A tryptophan on one of the target's helices is the landmark of this site, with several helical leucines and a short strand near the end of the chain making up much of the rest. The target was an excisionase-family DNA binding domain protein from Caldicellulosiruptor acetigenus, and the binder was a nanobody. Everything said here about binding, structures and outcomes alike, comes from computational prediction, not measurement.

Target: MEIINLQKQREKIKRATYNIEEIAKLLGVSYKLASKLVHSKGFPKIQIGRRILVPKDLFWDWLKTNPEIKI

Starting nanobody: QVQLQESGGGLVQPGGSLTLSCAASGYIADLIRDGWFRQAPGKENEGVAAIDIRDDKTTYADSVKGRFTISRDNAKDTVYLRMNSLKPEDTAIYYCASIHLDEGNGILLFYWGQGTQVTVSS

In silico complex, binder last:
């Protein structure tokens, strides 16, 4: 039961976040450009080990409030 | 800076049609992609359709393929979304978005419209 609950929590996190490759696909830009975007100053991200995850709601809110992004 | 203004939303019966427009104005950098996104209450933002400016390649969400068509009038700086065979699940706020890249200055520019409501209900 505890193992099943942990898998459900991990699945919720995956559904609540984008990785860089998903952002590249969403925006229709190269992975390199999406990576520069995600590494720009103040971009909303969570680092878990070597992985960078971007909360979906924060991603869209960031784009709406930061129309000009230095990369 | 670019301003985007959506229009064409409204209330429509299932099976009906609407055409959304998104007019761009202001100072325009190198446009690379126009698109439509939507968000229904309690749901994630969903990409609906996009058009690449260089080759006019279009992409669509599976849920709208065959029913929706994106097009662009470059002379008017306007992108359209023609929506046919509308279903209740198409009910959402529809946002147009433009992605521009100023390569000389290394600036990525995102512009969003304010959104237009589409409601499909009998």
């Amino acid at each position: 039961m505890e193992i099943i609950n942990l898998q459900k929590q991990r699945e919720k996190i995956k559904r609540a976040t984008y990785n860089i490759e998903e952002i590249a696909k969403l925006l229709g830009v190269s992975y390199k450009l999406a990576s520069k975007l995600v590494h720009s100053k103040g971009f909303p991200k969570i680092q878990i080990g070597r992985r960078i995850l971007v909360p979906k709601d924060l991603f869209w809110d960031w784009l709406k409030t930061n129309p000009e992004i230095k990369i | 800076q670019v301003q985007l203004q959506e229009s064409g939303g409204g209330l429509v019966q299932p099976g009906g049609s609407l055409t959304l427009s998104c007019a761009a104005s202001g100072y325009i950098a190198d446009l690379i992609r126009d698109g439509w996104f939507r968000q229904a209450p309690g749901k994630e933002n969903e990409g609906v359709a996009a058009i690449d400016i260089r080759d006019d390649k279009t992409t669509y969400a599976d849920s709208v393929k065959g029913r929706f068509t994106i097009s662009r009038d470059n002379a008017k700086d306007t992108v359209y979304l023609r929506m046919n065979s509308l279903k209740p699940e198409d009910t959402a706020i529809y946002y147009c978005a433009s992605i521009h890249l100023d390569e000389g200055n290394g600036i990525l520019l995102f512009y969003w419209g304010q959104g237009t409501q589409v409601t499909v209900s009998s």

Numbering runs sequentially along each chain, with no antibody scheme. At the start, the tryptophan, target W60, lay against nanobody framework residues F37, N45 and W112. CDR3 ran alongside the target's strand, with G106, L108 and F110 making backbone hydrogen bonds to target I71, I69 and P67. Each mutant was built on, and compared with, the best design up to that point, called the working design.

The first replacement was D102K, at a CDR3 aspartate with no steady contact with the target. The modelled interface improved, and this mutant became the working design. The lysine found no lasting partner either, while nanobody L108 lost touch with target L37 and F110 lost its backbone bond to target P67. The contacts do not explain the gain.

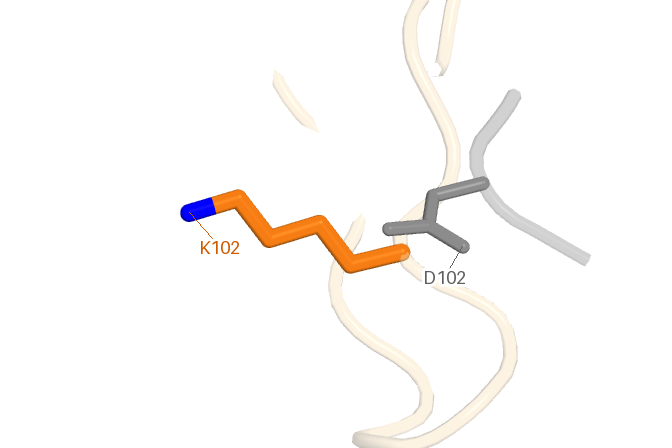
D102K, with no target residue near enough to draw; close-ups show old side chains in gray, new ones in orange and target residues in blue. Throughout, dashed lines are the polar contacts of just the one model drawn; some don't hold up in repeat predictions, and the text doesn't count them.

R33L+I99F changed a CDR1 arginine that lay against target G28 and hydrogen-bonded to its backbone, and a CDR3 isoleucine that grazed target L27 and V29. This mutant was expected to be a much weaker binder. It could not be placed reliably on the target. Losing the hydrogen bond or crowding in a ring could each have been responsible.

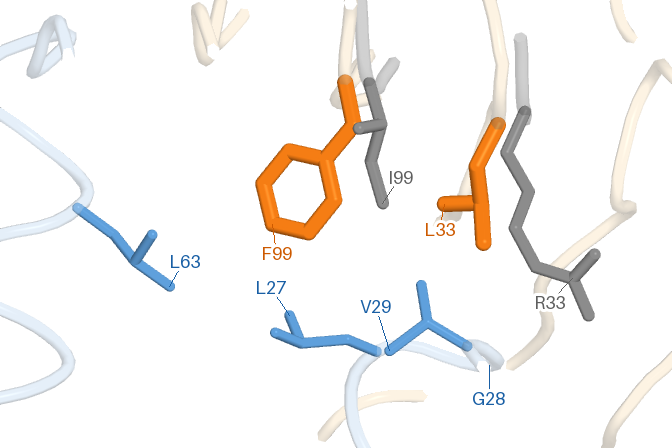
R33L+I99F beside target L27, G28, V29 and L63.

L108I altered a CDR3 leucine that rested on target L33 and I71 and paired its backbone with I69. The modelled interface deteriorated, leaving no trustworthy binding geometry. Isoleucine is the same size but branches closer to the backbone, so shape probably mattered here as well as hydrophobicity.

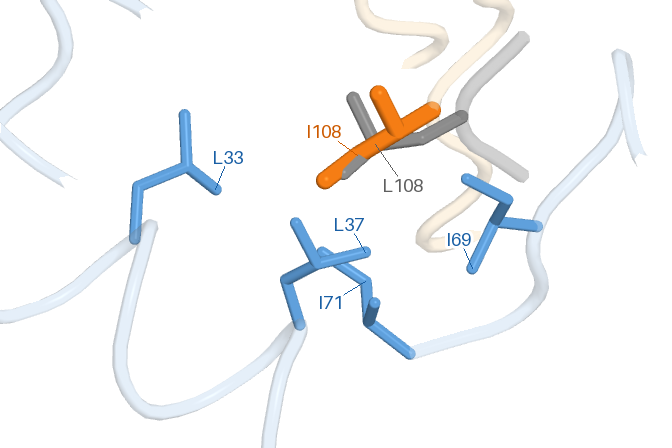
L108I with target L33, L37, I69 and I71.

In F110V, the residue replaced was a CDR3 phenylalanine nestled among target L27, L37, L63 and I69, with a backbone hydrogen bond to N66. A weaker binder was predicted, and its placement was uncertain. Valine was likely too short to bridge those hydrophobic side chains.

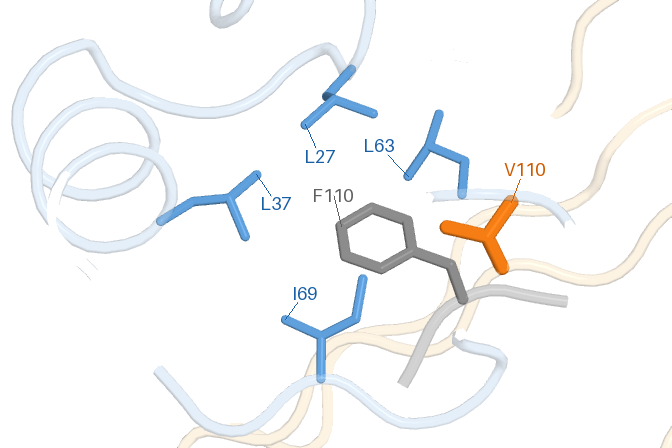
F110V among target L27, L37, L63 and I69.

L108W put a large ring in place of the leucine lying on target L33 and I71. The modelled interface deteriorated, and no dependable arrangement emerged. Taken with L108I, this suggested a space suited to leucine's particular outline, where extra bulk did not help.

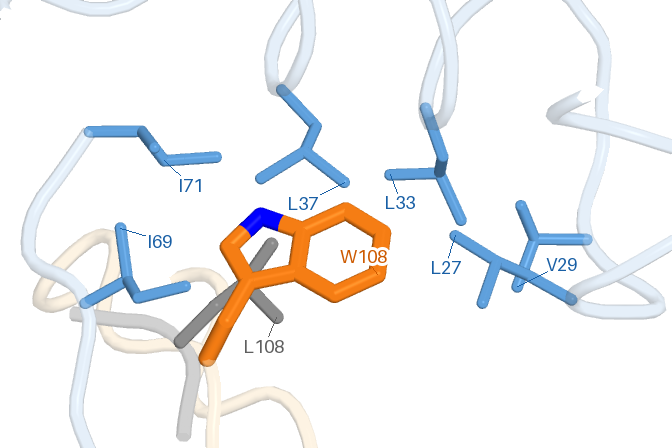
L108W with target L27, V29, L33, L37, I69 and I71.

Y111D replaced a CDR3 tyrosine that only brushed target N66. The mutant was expected to be a weaker binder and had no well-defined position on the target. So faint a contact hardly explains that, though the tyrosine may have supported the nanobody's own loop.

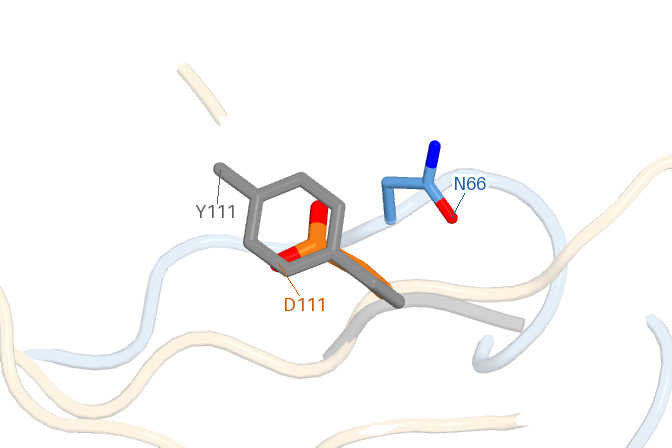
Y111D near target N66.

R33Y+Y111L exchanged both the arginine bonded to target G28 and the tyrosine near target N66. The modelled interface deteriorated to the point that new contacts could not be assigned. Losing Y111 was shared with the previous mutant and may have contributed, but the two replacements could not be separated here.

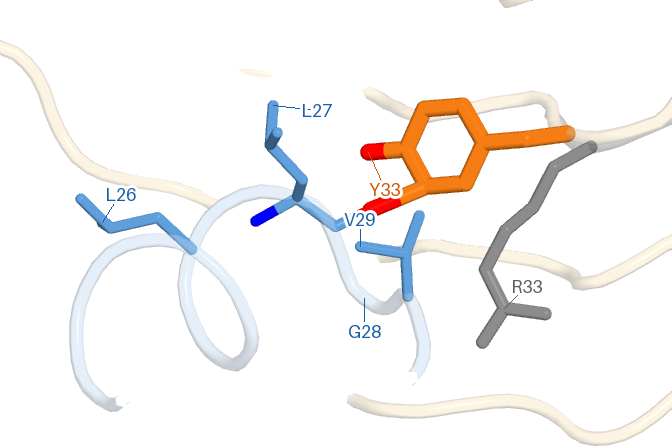
R33Y beside target L26, L27, G28 and V29.

G106L+L108W changed two CDR3 residues whose backbones bonded to target I71 and I69, respectively. The prediction was for a weaker binder, with no reliable fit. L108W had already been unfavorable alone, so this said little about whether position 106 needed glycine.

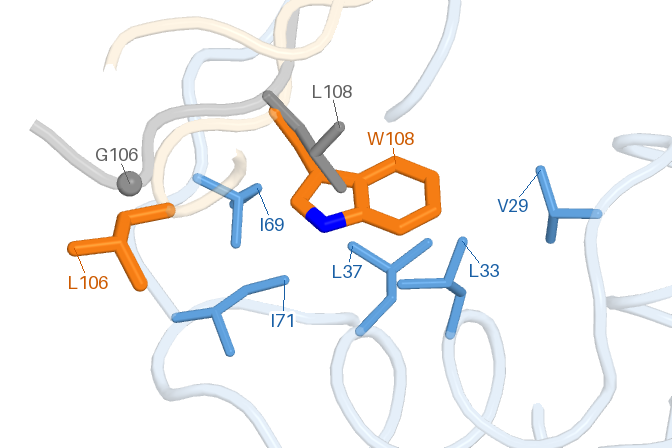
G106L+L108W with target V29, L33, L37, I69 and I71.

I99R introduced a charge where isoleucine had lightly touched target L27 and V29. The modelled interface deteriorated sharply, and the nanobody's position became uncertain. A long, charged side chain was probably costly to bury against those nonpolar residues, however modest the original contact looked.

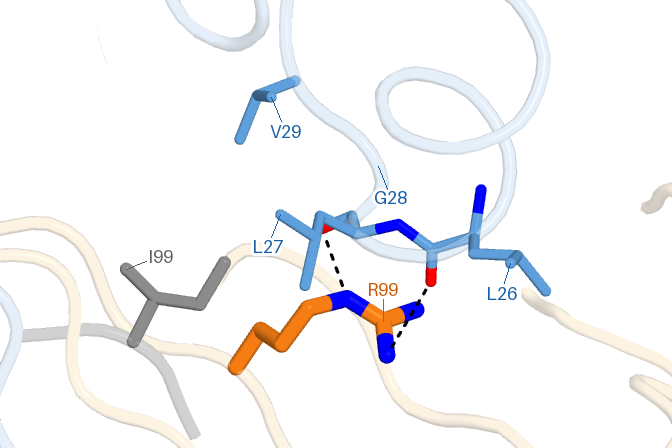
I99R beside target L26, L27, G28 and V29.

R33Y+L109N replaced the arginine at target G28 and a CDR3 leucine lying against target E68. Predicted binding was about unchanged, so the working design was kept. Nanobody Y33 lay on target G28, V29 and L33 without the old hydrogen bond, and N109 hydrogen-bonded to E68. Nanobody A50, L101 and F110 gained contact with target G28, I71 and W62, respectively, while F110 left I69. Gains and losses may have cancelled, but neither R33 nor L109 appeared indispensable.

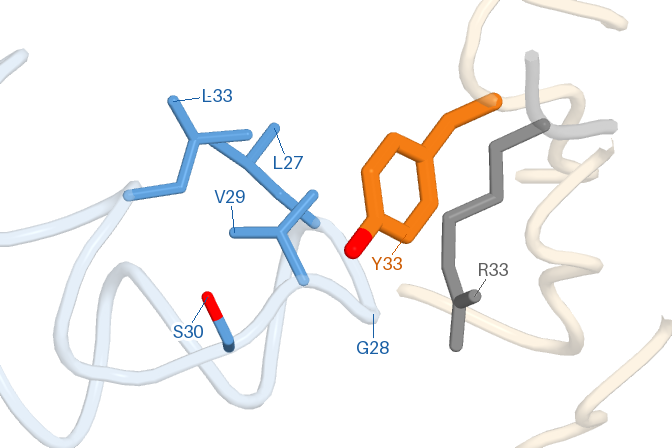
R33Y with target L27, G28, V29, S30 and L33.

I107F+F110V combined a change to the CDR3 isoleucine resting on target E68 with shortening the phenylalanine among the target's leucines. This mutant was expected to be a weaker binder and could not be docked with confidence. F110V alone had done likewise, and a ring at 107 evidently did not compensate.

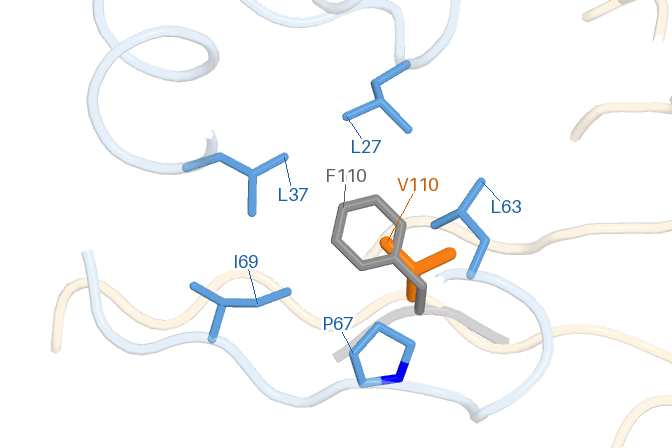
F110V among target L27, L37, L63, P67 and I69.

F110G removed the whole side chain that had touched target L27, L37, L63 and I69. The modelled interface deteriorated severely, with no credible bound arrangement. Glycine cost more than valine had, consistent with a hydrophobic hollow that needed filling, although added loop flexibility may also have hurt.

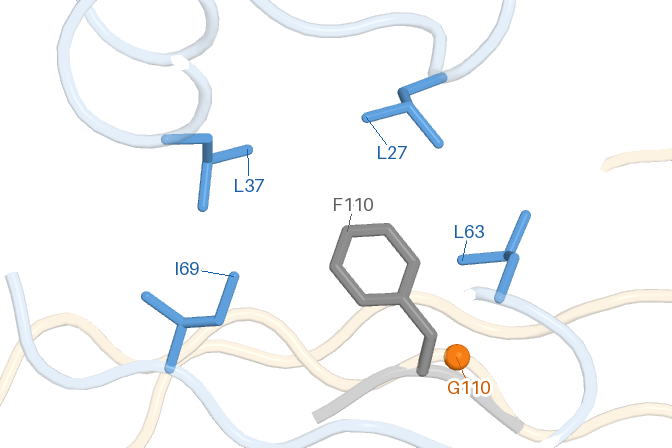
F110G among target L27, L37, L63 and I69.

R33Q+L109Y changed the residues contacting target G28 and E68. A weaker binder was expected, and the model gave no dependable contacts. Both positions had tolerated replacement in R33Y+L109N, so the trouble presumably lay with these particular side chains, though which one was unclear.

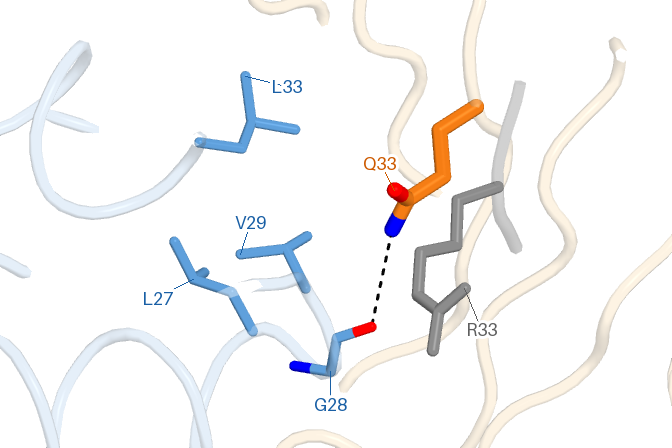
R33Q near target L27, G28, V29 and L33.

I107M+L109K replaced two aliphatic CDR3 residues, both lying against target E68. The modelled interface improved greatly, and both replacements entered the working design. M107 stretched across target E68, I69 and K70, while K109 lay on E68 and hydrogen-bonded to the backbone of N66. Nanobody F110 gave up target I69, gained W62 and P67, and recovered its backbone bond to P67. A flexible methionine along the strand and a positive charge near the glutamate were both plausible benefits, but neither was tested alone.

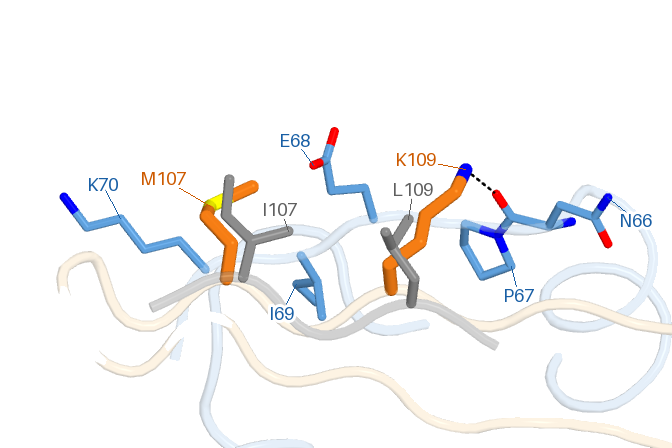
I107M+L109K along target N66, P67, E68, I69 and K70.

R33L+I99M changed the arginine, which now touched target G28 and V29 and still bonded to G28, and the isoleucine on target L27. The result was expected to be a far weaker binder. Nanobody L33 only skimmed target L27, G28 and V29, while M99 lay on L27 and V29, and K109 gained contact with N66. Leucine could neither donate the hydrogen bond nor cover the loop as tyrosine had, which may have mattered, but methionine could equally have been at fault.

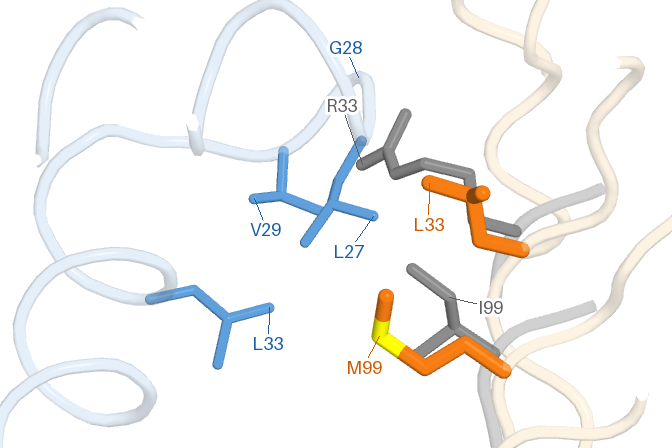
R33L+I99M beside target L27, G28, V29 and L33.

F110Y+Y111R altered the phenylalanine now surrounded by target L27, L37, W62, L63 and P67, plus the tyrosine grazing target N66. The modelled interface deteriorated markedly, and no firm placement remained. Burying a hydroxyl among leucines could be costly, but earlier mutants lacking Y111 had also suffered, so the blame could not be divided.

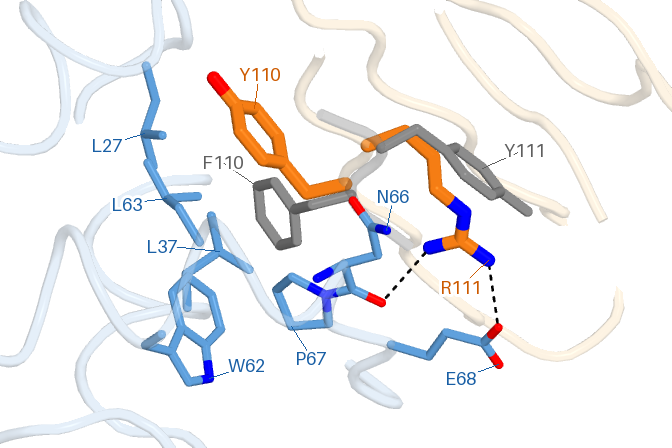
F110Y+Y111R with target L27, L37, W62, L63, N66, P67 and E68.

I99K replaced the isoleucine resting on target L27. This mutant was expected to be a much weaker binder, and its position was unresolved. As with arginine, the likely problem was a long, positively charged side chain against a nonpolar patch.

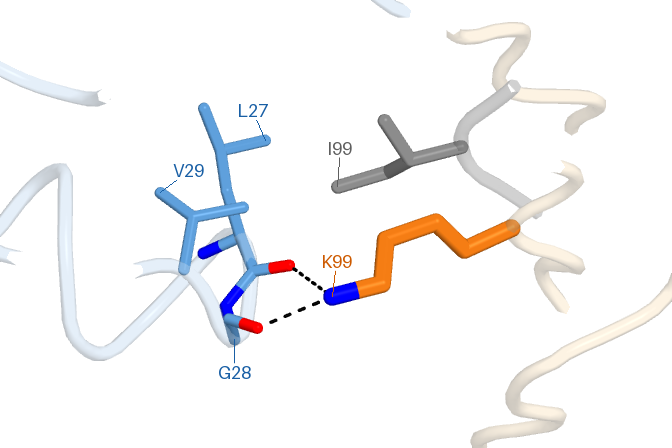
I99K beside target L27, G28 and V29.

L101I+L108P changed a CDR3 leucine just reaching target I71, and the leucine that lay on target L37 and I71 and paired with I69. The modelled interface deteriorated heavily, yielding no reliable complex. Proline lacks the backbone NH used in strand pairing, making it the likelier culprit, though L101I was not tested separately.

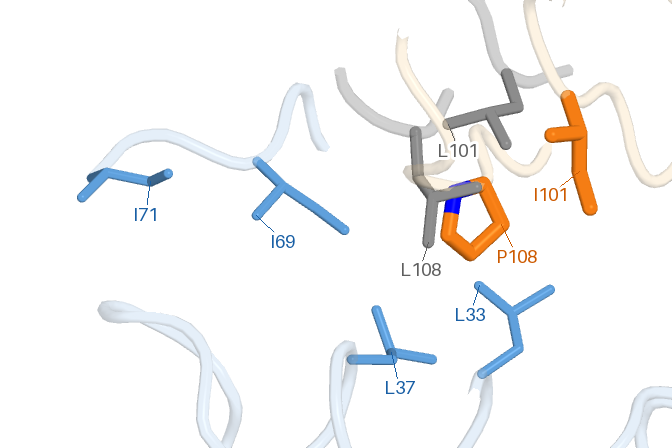
L101I+L108P with target L33, L37, I69 and I71.

R33S+D52N replaced the arginine at target G28 and V29, and a CDR2 aspartate with no steady target contact. The mutant was expected to be a stronger binder and became the working design. S33 hydrogen-bonded to the backbones of target L27 and G28, and N52 to that of G28. Nanobody T59 gained packing and a hydrogen bond at target K25, and N45 a backbone bond to W60. Nanobody E44 lost its salt bridge to target K56, F110 its contact with W62, and W112 a backbone bond to N66. Compact hydrogen-bond donors may have let the nanobody settle closer to the exposed backbone, though the credit belongs to the pair.

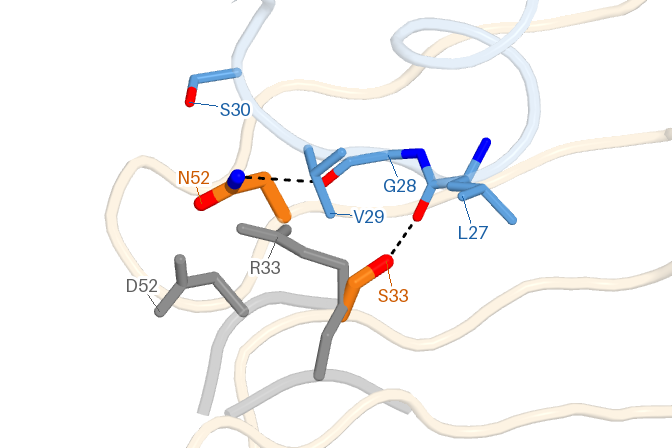
R33S+D52N beside target L27, G28, V29 and S30.

That mutant was the best overall, carrying R33S+D52N+D102K+I107M+L109K. It was expected to be a much stronger binder than the starting nanobody, and its interface was modelled with confidence, including a salt bridge from K109 to target E68.

Final nanobody: QVQLQESGGGLVQPGGSLTLSCAASGYIADLISDGWFRQAPGKENEGVAAINIRDDKTTYADSVKGRFTISRDNAKDTVYLRMNSLKPEDTAIYYCASIHLKEGNGMLKFYWGQGTQVTVSS

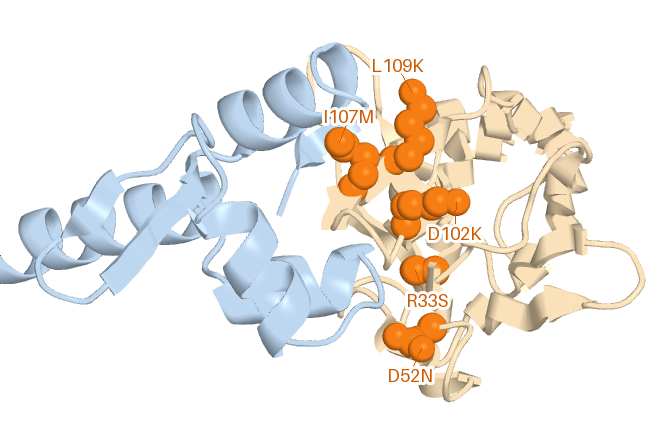
The final complex, with the target in pale blue, the nanobody in pale orange and side chains differing from the start as orange spheres.

For this target, the predictions favored a CDR3 whose backbone at 106, 108 and 110 paired with target I71, I69 and P67, anchored by well-fitted hydrophobic side chains. That meant phenylalanine at 110 against target L37 and L63, leucine at 108 against target L33, L37 and I71, and isoleucine at 99 against target L27. Framework F37, N45 and W112 covered target W60, but were never varied.

Around that core, the predictions favored methionine at 107 together with lysine at 109 over target E68, and small polar residues at 33 and 52 facing the backbone at target G28. Lysine at 102 also helped, for no visible reason. They disfavored shrinking F110, reshaping or enlarging L108, and placing a positive charge at 99. With less certainty, they also argued against proline in the paired strand and against replacing Y111, despite how little of the target it touched.